# Editing a minibinder against a Bacillales acyl-CoA dehydrogenase family protein

The target was an acyl-CoA dehydrogenase family protein from Bacillales, possibly a single domain of it: MAFAHPCDVLSIATAALAYSAHAANHYSPNSIDGTIADLPNVQQKIGEAELLRMRSRHFLYSVARKWDESTSAEREQMQGELGAAKHSVVNDALSIVDLAMRVVGAKSLAADNPLGRYYRDVRAGLHNPPMDDMTIIQLAKSTFERHP

The starting design was a 75-residue minibinder: MSEMKKLLKEALEYLENGKQEEALKKLAKVIGMPITNKEIYKLIFKAFESLDINMFFGDSDTSEVKKLIREVLSQ

Here is the predicted structure of the unmutated complex.
């Protein structure tokens, strides 16, 4: 699949969300009845992260399907969508992992906790081409060309 | 027996029976575990990614997913 790097990034974000949701379901501090999964601020973070994951998954996979179904000439016209999908997935994944780390709290920084590794791996994706600024500029230029 | 290997064996059994969604749920629990071996971790993430892609595109060929799981189980 031509989208291997963004798919790897999406998988890391999914793992981070799964880890934090599991942790929230099993942490019962003395100050509450039940687990932190019942707290509105935790529910908000998990819900926002899942929203980002769902939209990134659909955008990335929809672009991948279009690519698979396209001719060589049509694929030449897809560079904007490729850049947009990569940009969206990497930046959404950063937000997802950050939200997951906020749910877990200080434990997310422990050496044996995977969330720190996940964050560094997703953050590294910002340095893979195309770069965010170039993607945004190219999208703006193509938009101006369509609306002279 | 490690909890990870138990979950992976269950995922493999579900895949052998064509139950992709059940297998994905097992893999989701595994990727949420604190896995310290980087090579095992990479194999598990690739298995999860491959199965998620299969399910999204309606592809029933899970041979690559099963290969990755079996590689982890052989450790």
């Amino acid at each position: 699949m031509a989208f291997a790097h963004p798919c790897d990034v999406l998988s890391i974000a999914t793992a981070a969300l799964a880890y934090s949701a599991h942790a929230a379901n099993h942490y019962s501090p003395n100050s509450i009845d039940g687990t932190i999964a019942d707290l509105p601020n935790v529910q908000q973070k998990i819900g926002e992260a899942e929203l980002l994951r769902m939209r990134s998954r659909h955008f990335l996979y929809s672009v991948a399907r279009k690519w698979d179904e396209s001719t060589s000439a049509e694929r030449e016209q897809m560079q904007g969508e490729l850049g947009a999908a990569k940009h969206s997935v990497v930046n959404d994944a950063l937000s997802i992992v950050d939200l997951a780390m906020r749910v877990v709290g200080a434990k997310s920084l422990a050496a044996d906790n995977p969330l720190g590794r996940y964050y560094r791996d997703v953050r590294a994706g910002l340095h893979n081409p195309p770069m965010d600024d170039m993607t945004i500029i190219q999208l703006a230029k193509s938009t101006f060309e369509r609306h002279p | 027996m490690s909890e990870m290997k138990k979950l992976l064996k269950e995922a493999l059994e579900y895949l052998e029976n064509g139950k992709q969604e059940e297998a994905l749920k097992k893999l989701a629990k595994v990727i949420g575990m604190p896995i310290t071996n980087k090579e095992i971790y990479k194999l598990i993430f690739k298995a999860f990614e491959s199965l998620d892609i299969n399910m999204f595109f309606g592809d029933s060929d899970t041979s690559e997913v099963k290969k990755l799981i079996r590689e982890v189980l052989s450790q």

The site was a largely helical surface, where the target offered small or nonpolar residues (C7, I12, T14, A15), aromatic rings (Y61, Y118) and charges (D8, R57, R117). The binder met it mainly with its third helix, helped by I31 on its second.

Every complex described here was modeled, and every binding outcome is a prediction, not a measurement.

## Trial 1: F to Q at position 57

The binder's F57, in helix 3, packed against target Y61 and R65. With glutamine there, predicted binding showed a loss relative to the running best, the starting design. The variant had no reliable pose, so its contacts could not be read. A polar amide may have been a poor substitute for a broad nonpolar ring. F57 stayed.

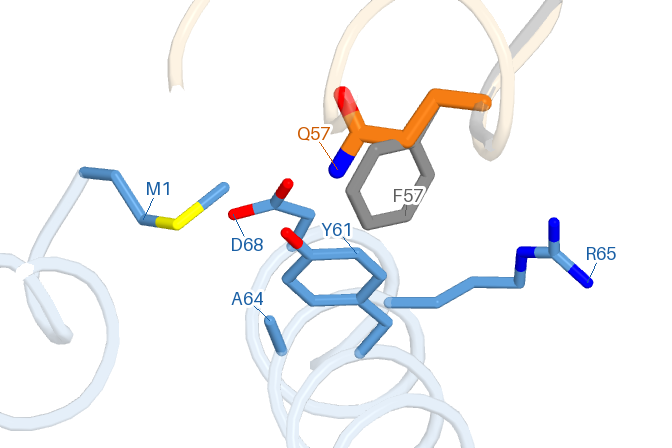
F to Q at position 57, laid onto the earlier pose near target Y61 and R65, with the old side chain gray, the new one orange and target residues blue. Each close-up shows one of several predicted models, with close polar atoms joined by dashes; the discussion ignores those that don't recur across predictions.

## Trial 2: E to M at position 49

The binder's E49, in helix 3, touched target C7 and lay near the like charge of target D8. Methionine here was predicted to favor binding, and the edit was kept. The pose shifted, and M49 packed against target L10, S11 and Y61. Binder Y41 gained a hydrogen bond to target D121, while binder I31 lost its backbone bond to target Y118. Trading charge repulsion for flexible nonpolar packing probably helped.

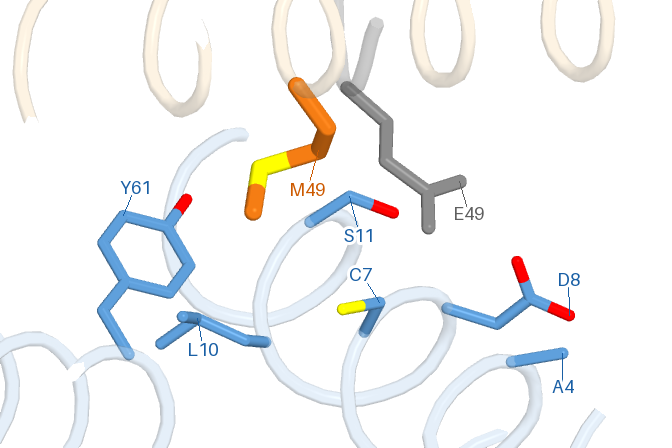
E to M at position 49, with target C7, D8, L10, S11 and Y61.

## Trial 3: I to Q at position 53

The binder's I53, one helical turn along, rested on target Y61. With glutamine in place, the binder was predicted to outbind the running best, so the edit was carried forward. Q53 rested on the same tyrosine, leaving the gain unexplained by contacts.

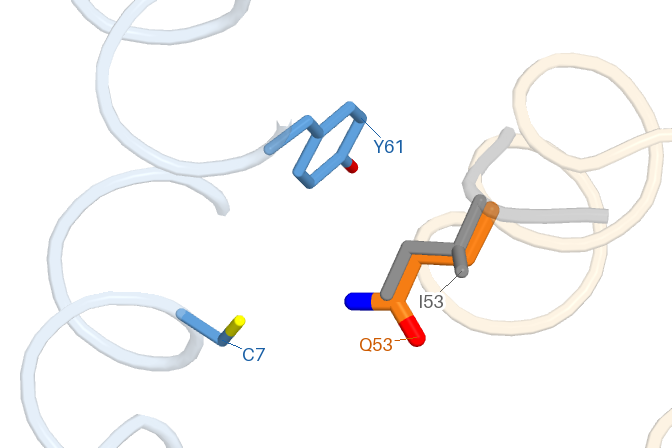
I to Q at position 53, with target C7 and Y61.

## Trial 4: M to P at position 55

The binder's M55, late in helix 3, made no lasting contact with the target. After the edit, the binder was expected to hold on far more loosely than the running best, and M55 was retained. No dependable pose emerged. Proline lacks a backbone amide hydrogen and can bend a helix, which this particular sequence may have accommodated badly.

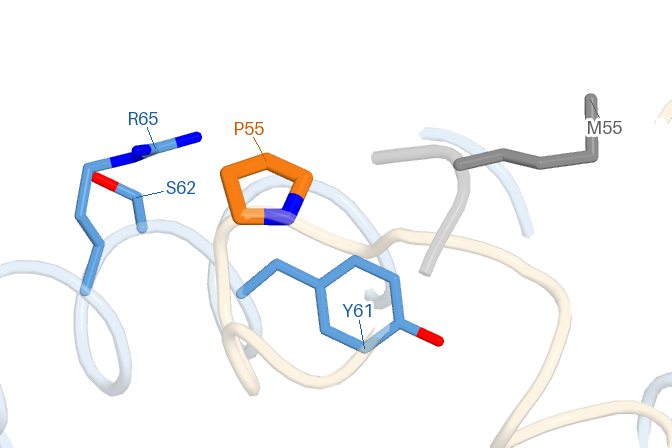
M to P at position 55, laid onto the earlier pose near target Y61, S62 and R65.

## Trial 5: A to I at position 28 and I to V at position 31

In the binder's helix 2, A28 only grazed target A18, while I31 packed against target T14 and A15. The double variant's predicted grip was tighter than before, and both edits were kept. I28 now packed against A18, V31 kept A15, and binder M49 added target C7. Enlarging one side chain while trimming its neighbor may have improved the fit over the target's small alanines, but neither edit was tested alone.

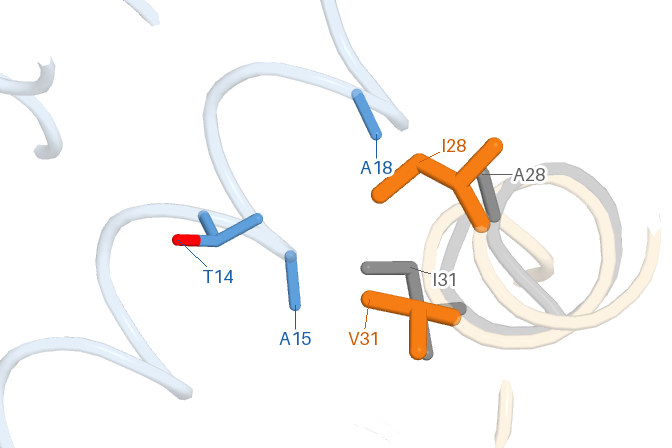
A to I at position 28 and I to V at position 31, with target T14, A15 and A18.

## Trial 6: K to E at position 38

The binder's K38, early in helix 3, had no persistent target contact. Computed binding for the glutamate variant fell below the running best, and the edit was dropped. E38 did form a salt bridge with target R117. However, binder Y41 lost its hydrogen bond to that arginine, and binder P34 left target Y19 and P114. The new charge pair may have cost more than it supplied.

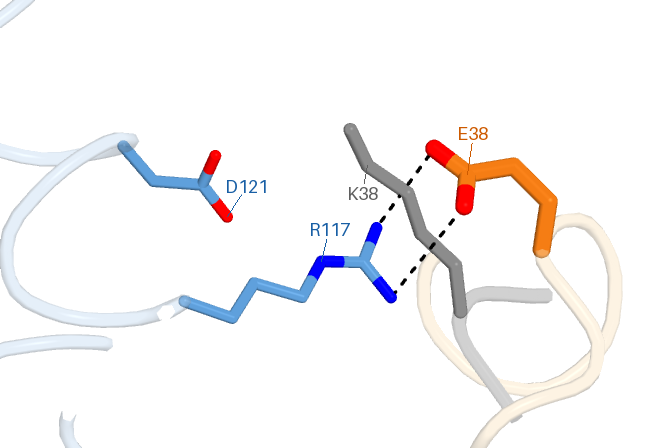
K to E at position 38, with target R117 and D121.

## Trial 7: M to L at position 49

The binder's M49 packed against target C7, L10, S11 and Y61. Leucine here was predicted to strongly disfavor binding, so methionine stayed. L49 reached only C7. Although similarly nonpolar, leucine is shorter and branched, and it probably could not follow the same surface.

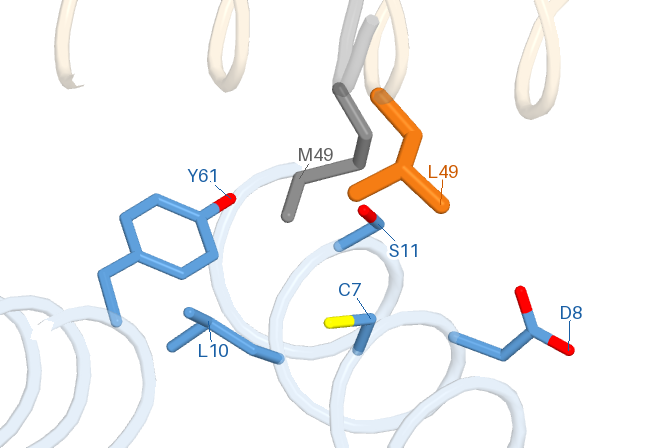
M to L at position 49, with target C7, L10, S11 and Y61.

## Trial 8: F to M at position 45

The binder's F45, in helix 3, lay against target S11, I12, A15 and Y118. With methionine in place, the modeled binder greatly underperformed the running best, and the edit was discarded. M45 kept only S11 and A15, and binder Y41 lost its hydrogen bonds to target R117 and D121. The ring may both have filled this patch and helped position the neighboring tyrosine.

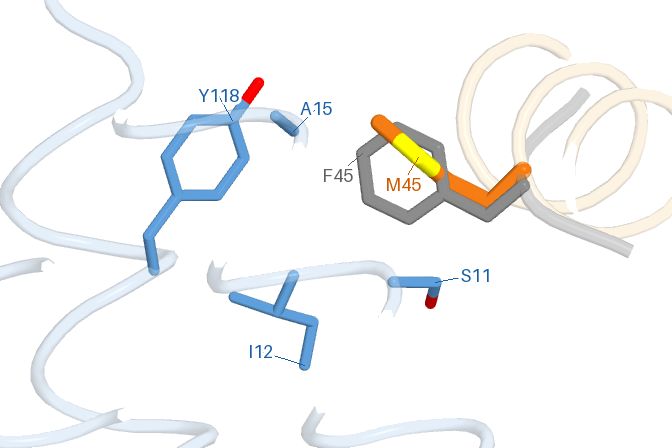
F to M at position 45, with target S11, I12, A15 and Y118.

## Trial 9: F to I at position 45

The same binder ring, spanning target S11, I12, A15 and Y118, was replaced with isoleucine. The binder was then predicted to hold the target much more loosely than the running best, so F45 remained. In a shifted pose, I45 touched target D8 and S11, and binder Y41 lost its bond to target R117. A short, branched side chain apparently could not cover the same ground.

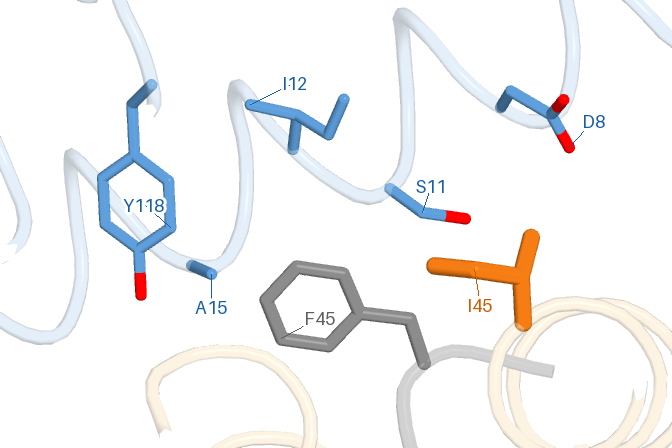
F to I at position 45, with target D8, S11, I12, A15 and Y118.

## Trial 10: F to M at position 45 and M to P at position 55

This trial changed both the binder's F45, on the patch between target S11 and Y118, and its M55, which lacked a stable contact. The variant's computed grip was looser than before, and neither edit was kept. The pose moved, M45 had no consistent partner, and P55 only brushed target R57. The loss was milder than with methionine 45 alone, suggesting that proline's effect depended on its surroundings.

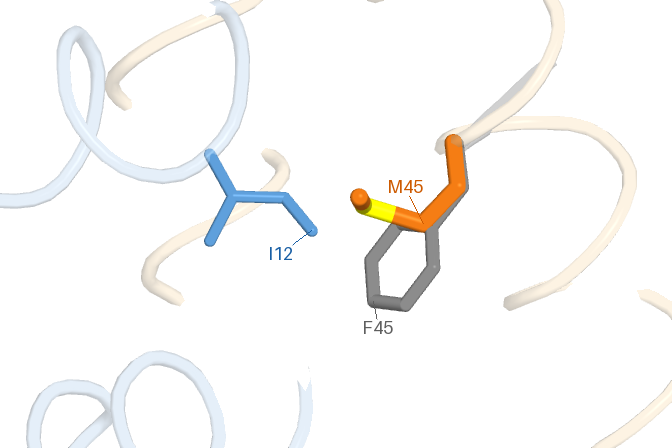
F to M at position 45 near target I12, with the old binder laid onto the new pose.

## Trial 11: P to L at position 34 and M to K at position 49

The binder's loop residue P34 packed against target Y19 and P114, and its M49 against target C7, L10, S11 and Y61. The prediction for this pair was a large loss relative to the running best, which stood. In an altered pose, L34 kept only Y19, and K49 exchanged its packing for a salt bridge with target D8. Lost packing or a loosened loop could have been responsible, and the two edits could not be separated.

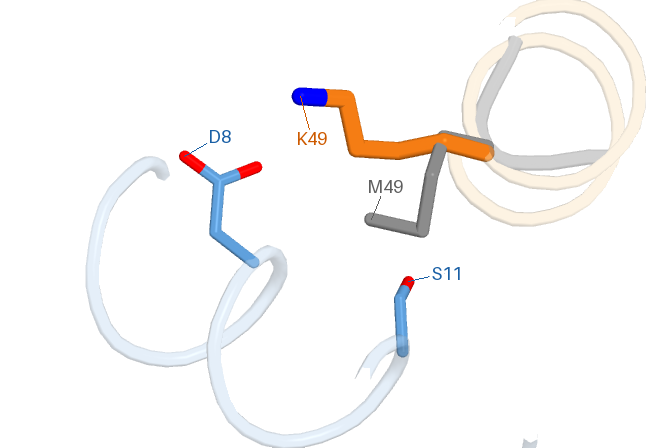
M to K at position 49 near target D8 and S11, with the old binder laid onto the new pose.

## Trial 12: Y to H at position 41 and F to M at position 45

The binder's Y41 packed against target R117 and hydrogen-bonded to it and to D121, while its F45 covered target S11, I12, A15 and Y118. Together the edits had a roughly neutral influence on predicted binding, and the running best was unchanged. H41 packed against Y118, and M45 against S11 and A15. Since methionine alone had fared far worse, histidine seemed to compensate, perhaps by taking over the contact with Y118.

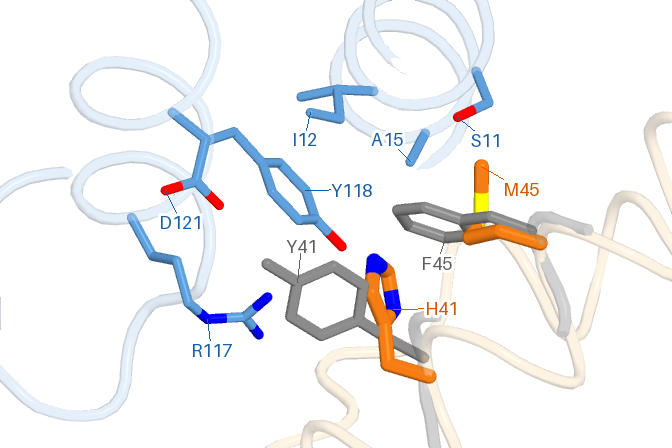
Y to H at position 41 and F to M at position 45, with target S11, A15, R117, Y118 and D121.

## Trial 13: M to F at position 49

The binder's M49 still touched target C7, L10, S11 and Y61. With phenylalanine in place, the binder was predicted to underperform the running best, and the edit was set aside. F49 kept C7 and Y61 but missed L10 and S11. The pose shifted, and binder V31 and P34 lost packing contacts. A rigid ring probably fitted less closely than methionine's flexible chain.

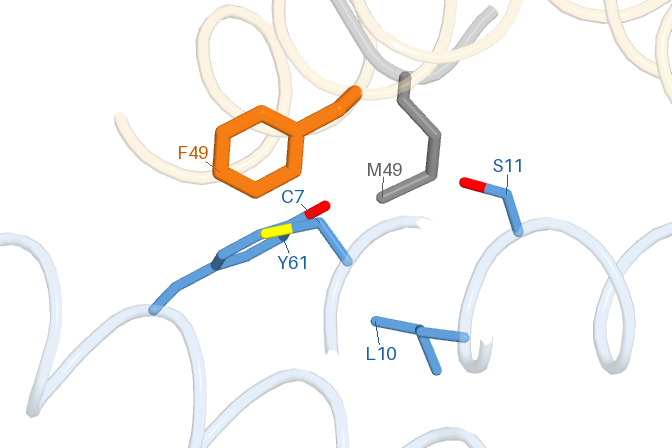
M to F at position 49, with target C7, L10, S11 and Y61.

## Trial 14: M to P at position 55 and D to S at position 59

Neither the binder's M55 nor its D59, in the loop after helix 3, touched the target consistently. After these edits, the binder was expected to hold on far more tightly than the running best, and both were carried forward. The pose shifted and P55 packed against target Y61, while S59 found no regular partner. Binder I28 gained target T14, binder P34 moved to target H22, and binder Y41 hydrogen-bonded to target Y118.

Serine may have let the helix end accommodate proline. However, serine was never tried alone, and the lone proline trial preceded the helix 2 edits, so neither could take the credit.

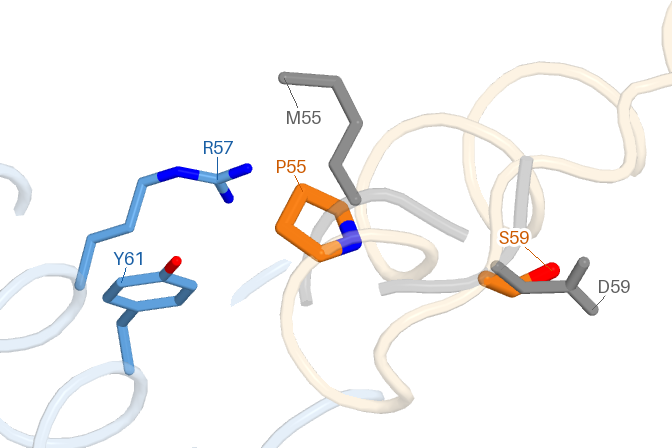
M to P at position 55 and D to S at position 59 near target R57 and Y61, with the old binder laid onto the new pose.

## Trial 15: E to H at position 21

The binder's E21, in helix 2, made only glancing contact with target R57. The histidine variant's predicted grip was far looser than before, so glutamate stayed. No pose could be trusted. Losing a negative charge near the arginine may have mattered, but so faint a contact did not explain so large a loss.

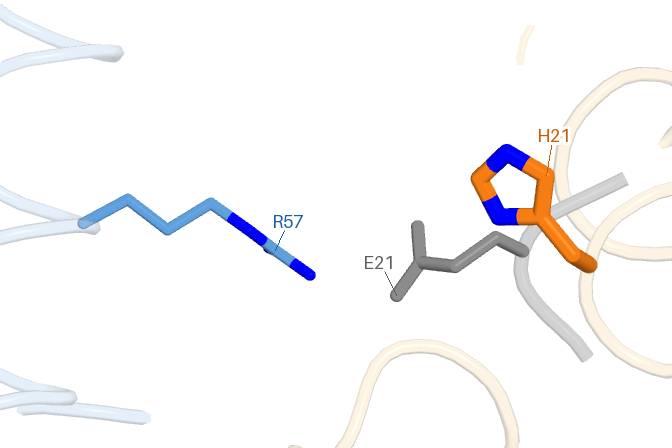
E to H at position 21, with target R57.

## Trial 16: D to Y at position 52

The binder's D52, in helix 3, hydrogen-bonded to target S11 and held target R57 through a salt bridge and a backbone hydrogen bond. Computed binding for the tyrosine variant showed a large loss relative to the running best, and the edit was rejected. Y52 packed against target L10, S11, T14 and R57 and hydrogen-bonded to T14. This wider contact apparently could not replace the charge pair and the original hydrogen bonds.

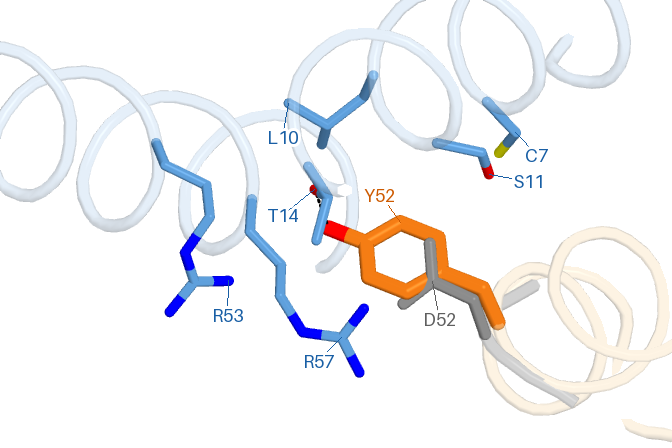
D to Y at position 52, with target L10, S11, T14 and R57.

## The overall best design

The best design came from trial 14: MSEMKKLLKEALEYLENGKQEEALKKLIKVVGMPITNKEIYKLIFKAFMSLDQNPFFGSSDTSEVKKLIREVLSQ

It carried I28, V31, M49, Q53, P55 and S59 as changes from the start. Its predicted binding was far better, and its interface was modeled with confidence.

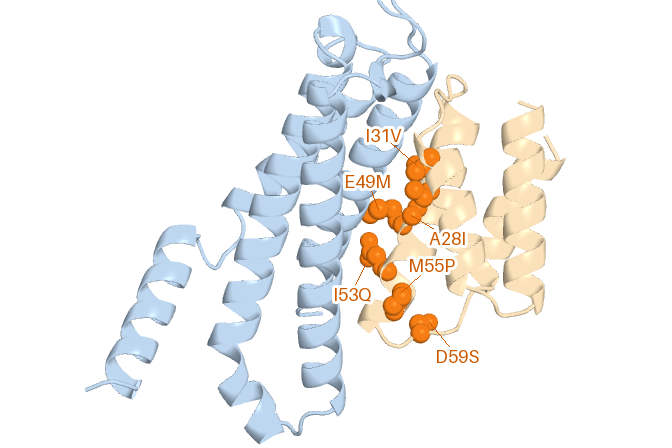
The whole final complex, with the target pale blue, the binder pale orange and side chains that differ from the start as orange spheres.

## What this target wants from a binder

The predictions favored an interface carried by the binder's helix 3, with aromatic rings at both ends. In the final model, binder Y41 hydrogen-bonded to target R117 and Y118, F45 packed against Y118, and F48 against S11 and T14. Binder F56 covered target C7, R57, L60 and Y61, while F57 lay against M1, A4 and C7. Binder positions 48 and 56 were never varied.

Between these rings, the predictions favored flexible, uncharged methionine at binder position 49, aspartate at 52 for target R57, and glutamine at 53, which ended up hydrogen-bonding to target D8, S11 and the backbone of C7. They also favored two pairs in the binder: nonpolar I28 with V31 over target T14 and A15, and P55, on target Y61, with S59.

The predictions argued against removing the binder's ring at 45 or 57 as a lone edit, placing leucine or phenylalanine at 49, adding proline 55 by itself, or swapping the acids at 21 and 52 for rings. New salt bridges that came at the expense of existing contacts brought no predicted gain.